Side-chain changes in a minibinder against a Nocardia HEAT repeat protein

The target, a HEAT repeat domain-containing protein from Nocardia (possibly one domain of it): MEWDVRRDATWLLGNLLPDTEALHRLTALLEDEDTAVEQEAAEVLVRRGDSYGLLAVLANLGARVEDPDADYIAYRLRELQLFEQIPVLQLARQYADKYPSGPIHEGIRQLEDLFGAEVAPDG

The starting design, an 83-residue minibinder: QTKRRRPYYGILRLAVRLVEHMTDEERAEHADELDEALRALSEALRRAIADPDDEEADRRLREAARAVLDLFAKVLRKRRERR

Here is the predicted structure of the unmutated complex.
């Protein structure tokens, strides 16, 4: 299946959220062979997946520490923060205490390292 | 087997967004850094398109993309300082 068909499928799945099967399929697309599809799935999950979508993306980032393709997901999240004013890091920080270790914790740590200085501390 | 990686799609999107979101004054103020970031991005993109499995091209692409994002973050910080 061509990458652009899979990319367009992310938005169709996003229209079905909070449907659990749609969430599961979008989460699997975070590891698509094409980084363009991975980036789109991450954006859809963050925009339309509420806390569940954000947590899925954070868990994926934290589980893929040695995978350079995960950098493209992190860069898309930073793009959303900078260009769209979506408070990705602020929302992620709300889960720091709930997830003191594990993949979500590591995902939050990666975003703090990448663009934490660009976002004011909780005040 | 055809591995169909499309890193250039998201990166082209990012480059366009950077230029569109800077004012003419900001582009002039940051002209050297903007030119360097876009040149590095263009070069890495050309290599990645020519060989999608080129790991060095991919590394350079990720570095260039980070440089674009760092530049816009700087622009936004300076906007806040002027208020």

The site had an acidic end, around target loop residues D32, E33, D34 and D69, which met the binder's N-terminal loop. Binder helices 1 and 3 lay against a helical surface where target Y72, Y75, L82 and F83 stood among charged side chains. No experiment supports the structures or binding outcomes below; all are predictions.

Trial 1. P7N replaced a loop proline resting on target Y72, and Y9P removed a helix 1 tyrosine that lay against target W3, R7 and A36. The pair was predicted to be favorable and was kept. N7 hydrogen-bonded to target T35 and Q39, P9 had no steady partner, and binder R6 gained a salt bridge to target D69. The loop probably found a better seat, though neither change could be credited alone.

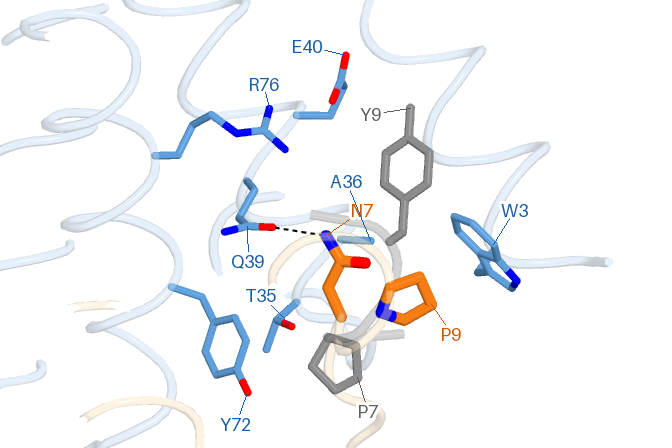
P7N and Y9P near target W3, T35, A36, Q39 and Y72, with old side chains gray, new ones orange and target residues blue. The close-ups each come from a single predicted structure, whose polar contacts are dashed; a bond that most other predictions lack is treated as absent in the text.

Trial 2. R5K changed a loop arginine that leaned on target D34 and made main-chain hydrogen bonds with E33 and T35. The computed outcome was a loss of binding, so arginine stayed. Lysine made the same contacts, leaving the loss unexplained.

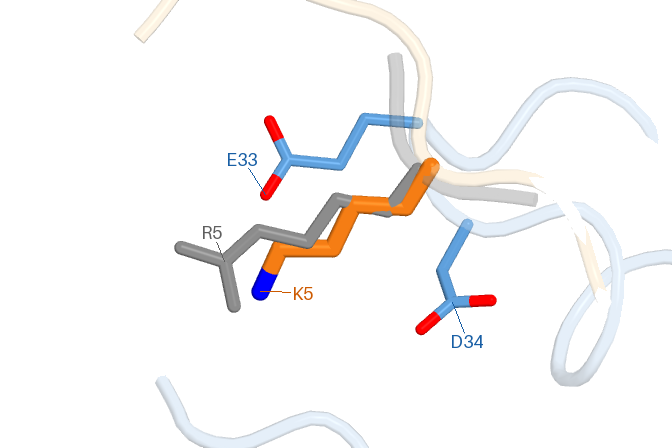
R5K beside target E33 and D34.

Trial 3. R4Y, R17I and R80L replaced three arginines. Loop residue R4 had formed salt bridges with target E38 and D69, R17 in helix 1 had paired with target E79 and E84, and R80 in helix 3 had grazed target P121. The swaps left a far weaker binder by prediction and were dropped. No reliable binding arrangement emerged. Losing charge pairs at both ends of the site was a plausible cause.

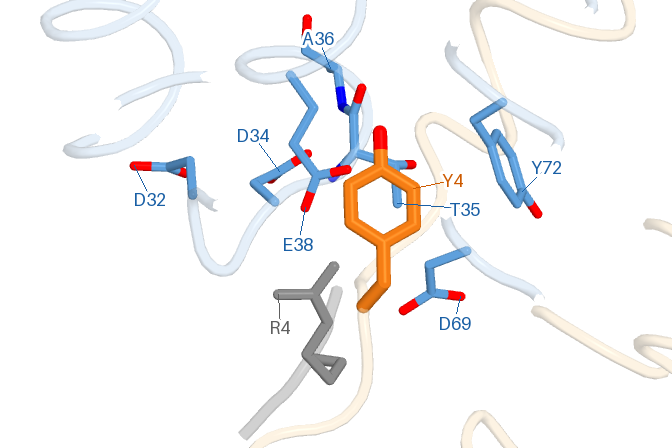
R4Y, laid onto the earlier design's pose, near target D32, E38 and D69.

Trial 4. R5N altered the loop residue lying along target E33 to T35. In helix 3, R66N and L69W replaced an arginine on target Y75 and a leucine nestled among target Y75, R78 and L82. The prediction flagged a large affinity loss, and the set was discarded. N5 still held target D34 and T35, but N66 only brushed target Y75, and W69 exchanged target Y75 and L82 for E118. Binder A65 also left that tyrosine, so disrupted packing there may have been responsible.

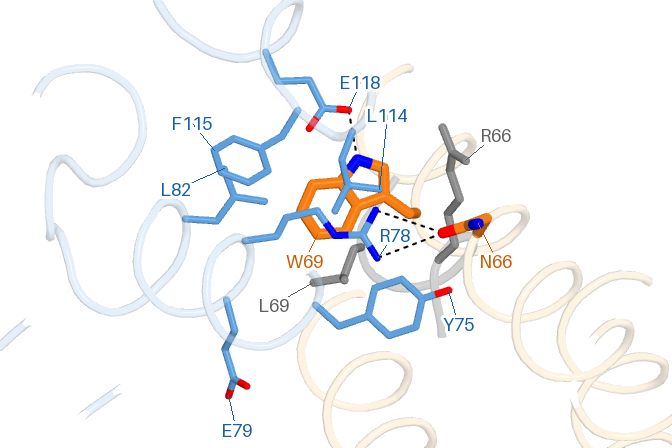
L69W and R66N among target Y75, R78, L82 and E118.

Trial 5. N7F removed the asparagine bonded to target T35 and Q39, while R66V and F72L changed helix 3 residues resting on target Y75 and on L82 and F83, respectively. In the computed comparison, this variant fell far below the best design so far and was set aside. V66 and L72 retained those partners. F7 lay on target T35 and Y72 without the hydrogen bonds, and binder R5 lost its bond to target T35, making the loop the likelier culprit.

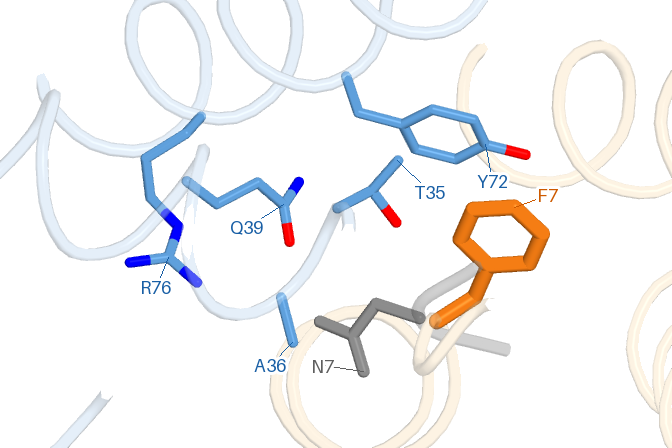
N7F near target T35, Q39 and Y72.

Trial 6. F72M alone replaced the helix 3 ring that sat on target L82 and F83. The change was modelled as favorable and carried forward. Methionine touched the same two residues. Its flexible chain may have fitted this hydrophobic patch more comfortably, although the contacts themselves showed no reason for the gain.

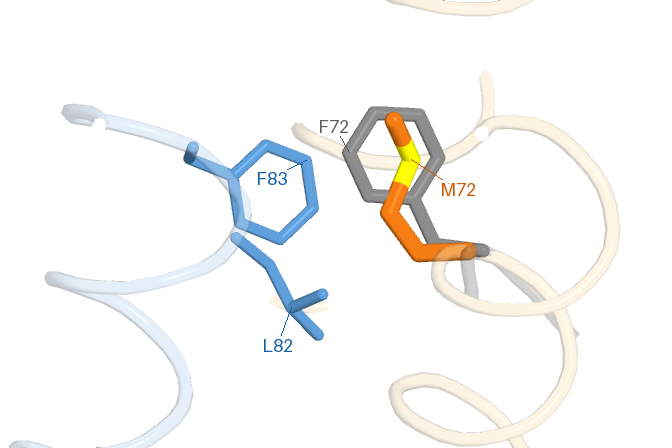
F72M beside target L82 and F83.

Trial 7. R4Y, N7I and L18F came together. Binder R4 now only skimmed target E33, N7 was bonded to target T35 and Q39, and L18 in helix 1 just reached target F83. The predicted result was a large loss of binding, and none was kept. The binder could not be placed with confidence. Both R4Y and a hydrophobic residue at position 7 had featured in earlier large losses, so either could have contributed.

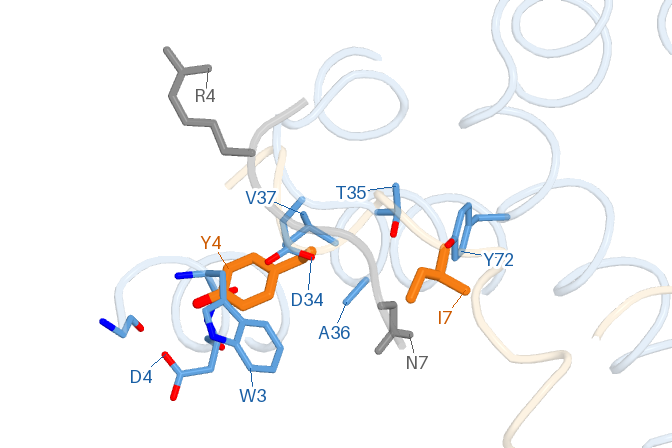
R4Y and N7I, laid onto the earlier design's pose, near target W3, D34, T35 and Y72.

Trial 8. H21A shortened a helix 1 residue that rested on target F83. The swap was expected to leave an about equally good binder, and histidine stayed. Alanine hardly reached the ring, suggesting that this contact contributed little.

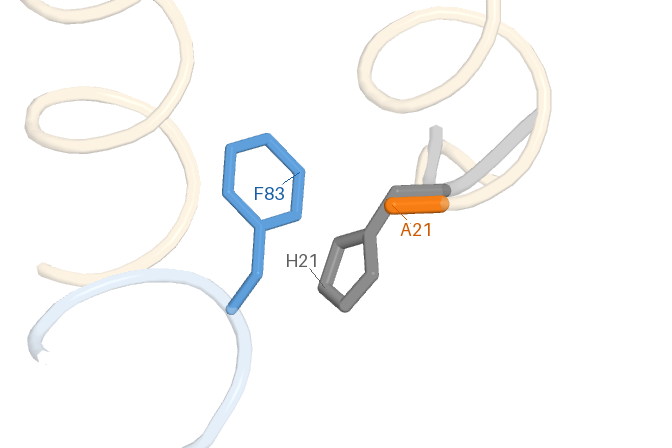
H21A beside target F83.

Trial 9. R6I replaced the loop arginine that paired with target D69 and lay against Y72. A large affinity loss was predicted, and the change was rejected. Isoleucine found no lasting partner, and the backbone hydrogen bonds from binder R5 and N7 to target T35 disappeared, although N7 made other contacts there. This isolated change suggested that R6 both supplied a charge pair and positioned the loop.

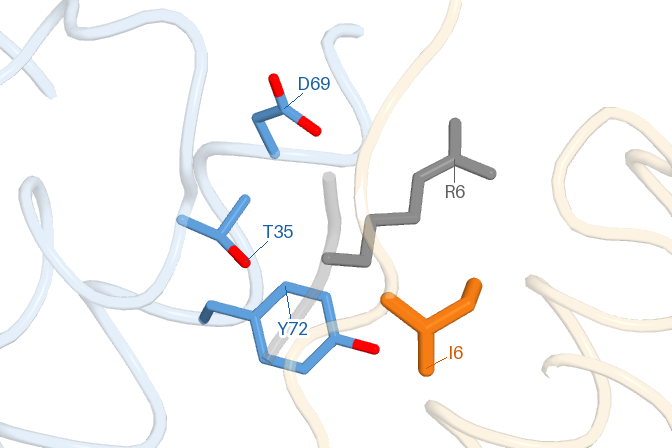
R6I near target T35, D69 and Y72.

Trial 10. R5K was combined with A65M. Binder R5 at this stage touched target W3, formed a salt bridge with D34 and bonded to the T35 backbone, while A65 in helix 3 sat on target Y75. As modelled, the variant underperformed the best design so far and was dropped. K5 paired with target E33 and M65 reached target Y72, but binder I11 lost that tyrosine and N7 lost its bonds to target T35 and Q39. The added contacts may have displaced more useful ones.

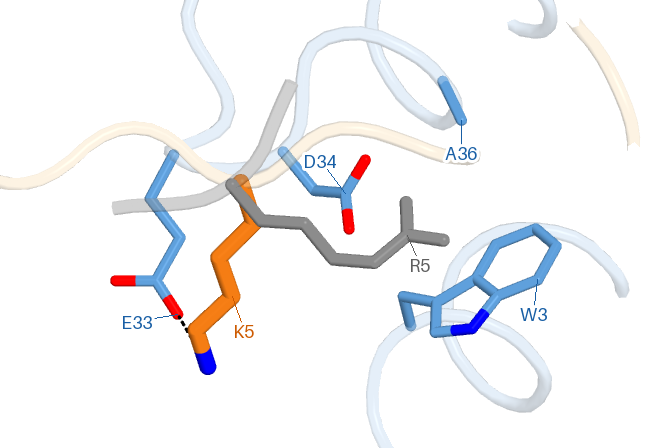
R5K near target W3, E33, D34 and A36.

Trial 11. R5K again replaced the arginine on target W3, D34 and T35, now alongside D24E at a helix 2 position without steady target contact. The pair had essentially no predicted effect and was not adopted. K5 kept the packing on target D34 and the main-chain bond to T35, while E24 stayed off the interface. The arginine's salt bridge appeared dispensable here.

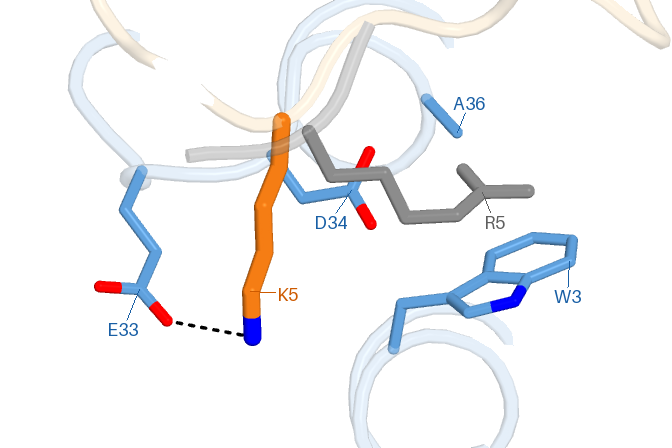
R5K with target W3, E33, D34 and A36.

Trial 12. Y8H changed a loop tyrosine in glancing contact with target Y72. The computed outcome was no real change in binding, so Y8 remained. Histidine settled against the target ring, but binder R6 left it, and N7 traded a hydrogen bond with target Q39 for one with D34. Gains and losses perhaps cancelled.

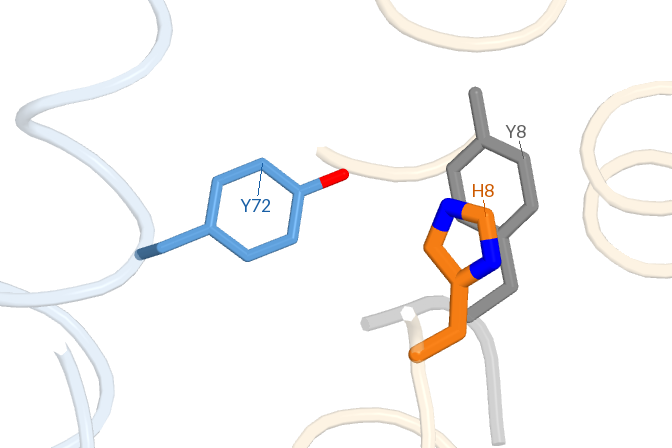
Y8H beside target Y72.

Trial 13. V16R put a charge at a helix 1 position that had no lasting contact with the target. The resulting design was predicted to bind about as well, and valine stayed. Arginine found no partner either, so extra positive charge seemed of little use without an acid to pair with.

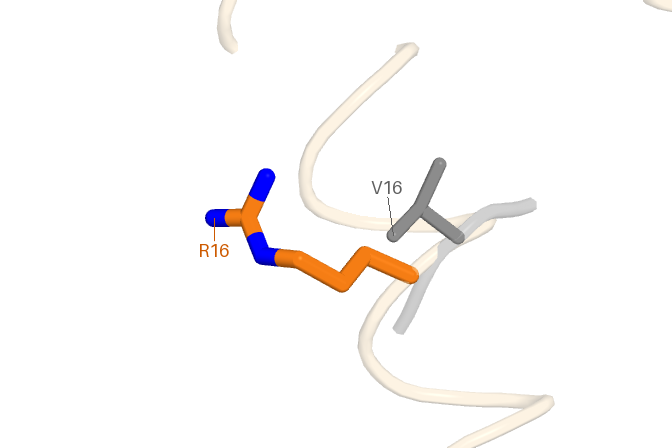
V16R, with no target residue close enough to be drawn.

Trial 14. R5K, at the loop position contacting target W3, D34 and T35, was joined by L12E in helix 1 and R27K in helix 2, where neither old residue steadily touched the target. The prediction pointed to an affinity gain, and all three were kept. K5 only grazed target E33 to T35, and E12 and K27 made no steady contacts. Binder N7 shifted from target T35 and A36 to pack on W3 and hydrogen-bond with D34. That rearrangement may have helped, but lysine alone could not be credited, having also appeared in worse and neutral variants.

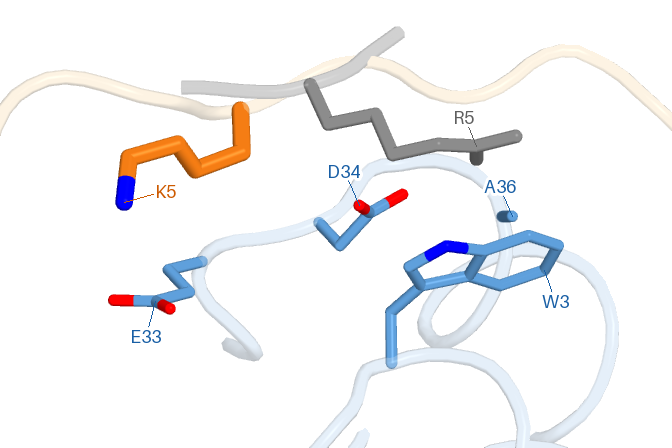
R5K alongside target W3, E33, D34 and A36.

Trial 15. R13V removed a helix 1 arginine that bridged target E43 and E79 while lying near target R76. The variant was computed to bind less well than the best design so far and was discarded. Valine made no stable contact. The salt bridges presumably outweighed any repulsion from the neighboring positive charge.

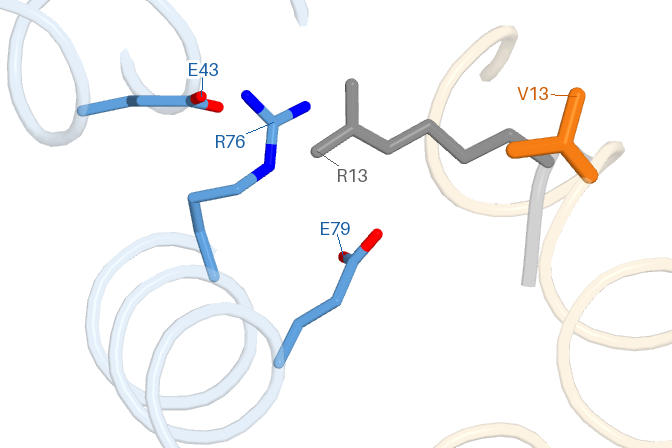
R13V near target E43, R76 and E79.

Trial 16. N7P replaced the asparagine engaged with target W3 and D34, and P9R replaced the proline now resting on target W3 and A36. The pair was unfavorable by prediction and was not retained. R9 touched target W3 and formed a salt bridge with D34, but P7 merely brushed target T35, and binder R4 lost its pairing with target E38. Proline cannot donate hydrogen bonds, and the new salt bridge probably did not repay what was lost.

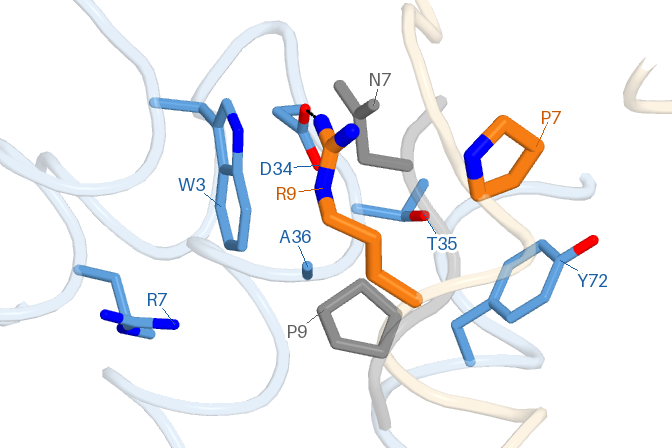
N7P and P9R near target W3, D34, T35 and A36.

The best design overall came from trial 14 and carried R5K, P7N, Y9P, L12E, R27K and F72M. It was predicted to bind far better than the start, with a confidently modelled interface.

Its sequence: QTKRKRNYPGIERLAVRLVEHMTDEEKAEHADELDEALRALSEALRRAIADPDDEEADRRLREAARAVLDLMAKVLRKRRERR

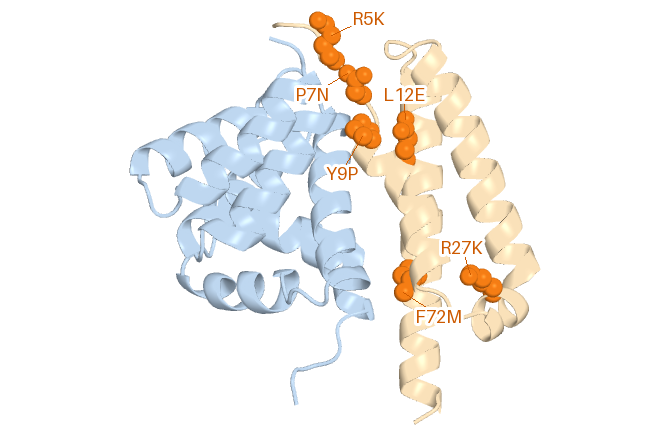
The final complex, with the target pale blue, the binder pale orange and side chains that differ from the start as orange spheres.

The predictions favored arginines placed directly against the target's acids. The clearest cases were binder R6, against target D69, and R13, against target E43 and E79. Binder R4 (target E38 and D69) and R17 (target E79 and E84) fitted the pattern, though they were changed only in combination. At binder position 7, the predictions favored a small hydrogen-bonding asparagine near target D34 and T35, accompanied by proline at position 9.

Along helix 3, the favored design had a small A65 on target Y75, an aliphatic L69 between target Y75 and L82, and methionine in preference to phenylalanine at position 72, over target L82 and F83. Binder D58, R62 and D70 added polar contacts that were never tested, while positions 8, 16 and 21 tolerated the changes tried. The predictions argued against hydrophobic replacements for the paired arginines and, less directly, against phenylalanine, isoleucine or proline at position 7 and extra bulk at 65 or 69.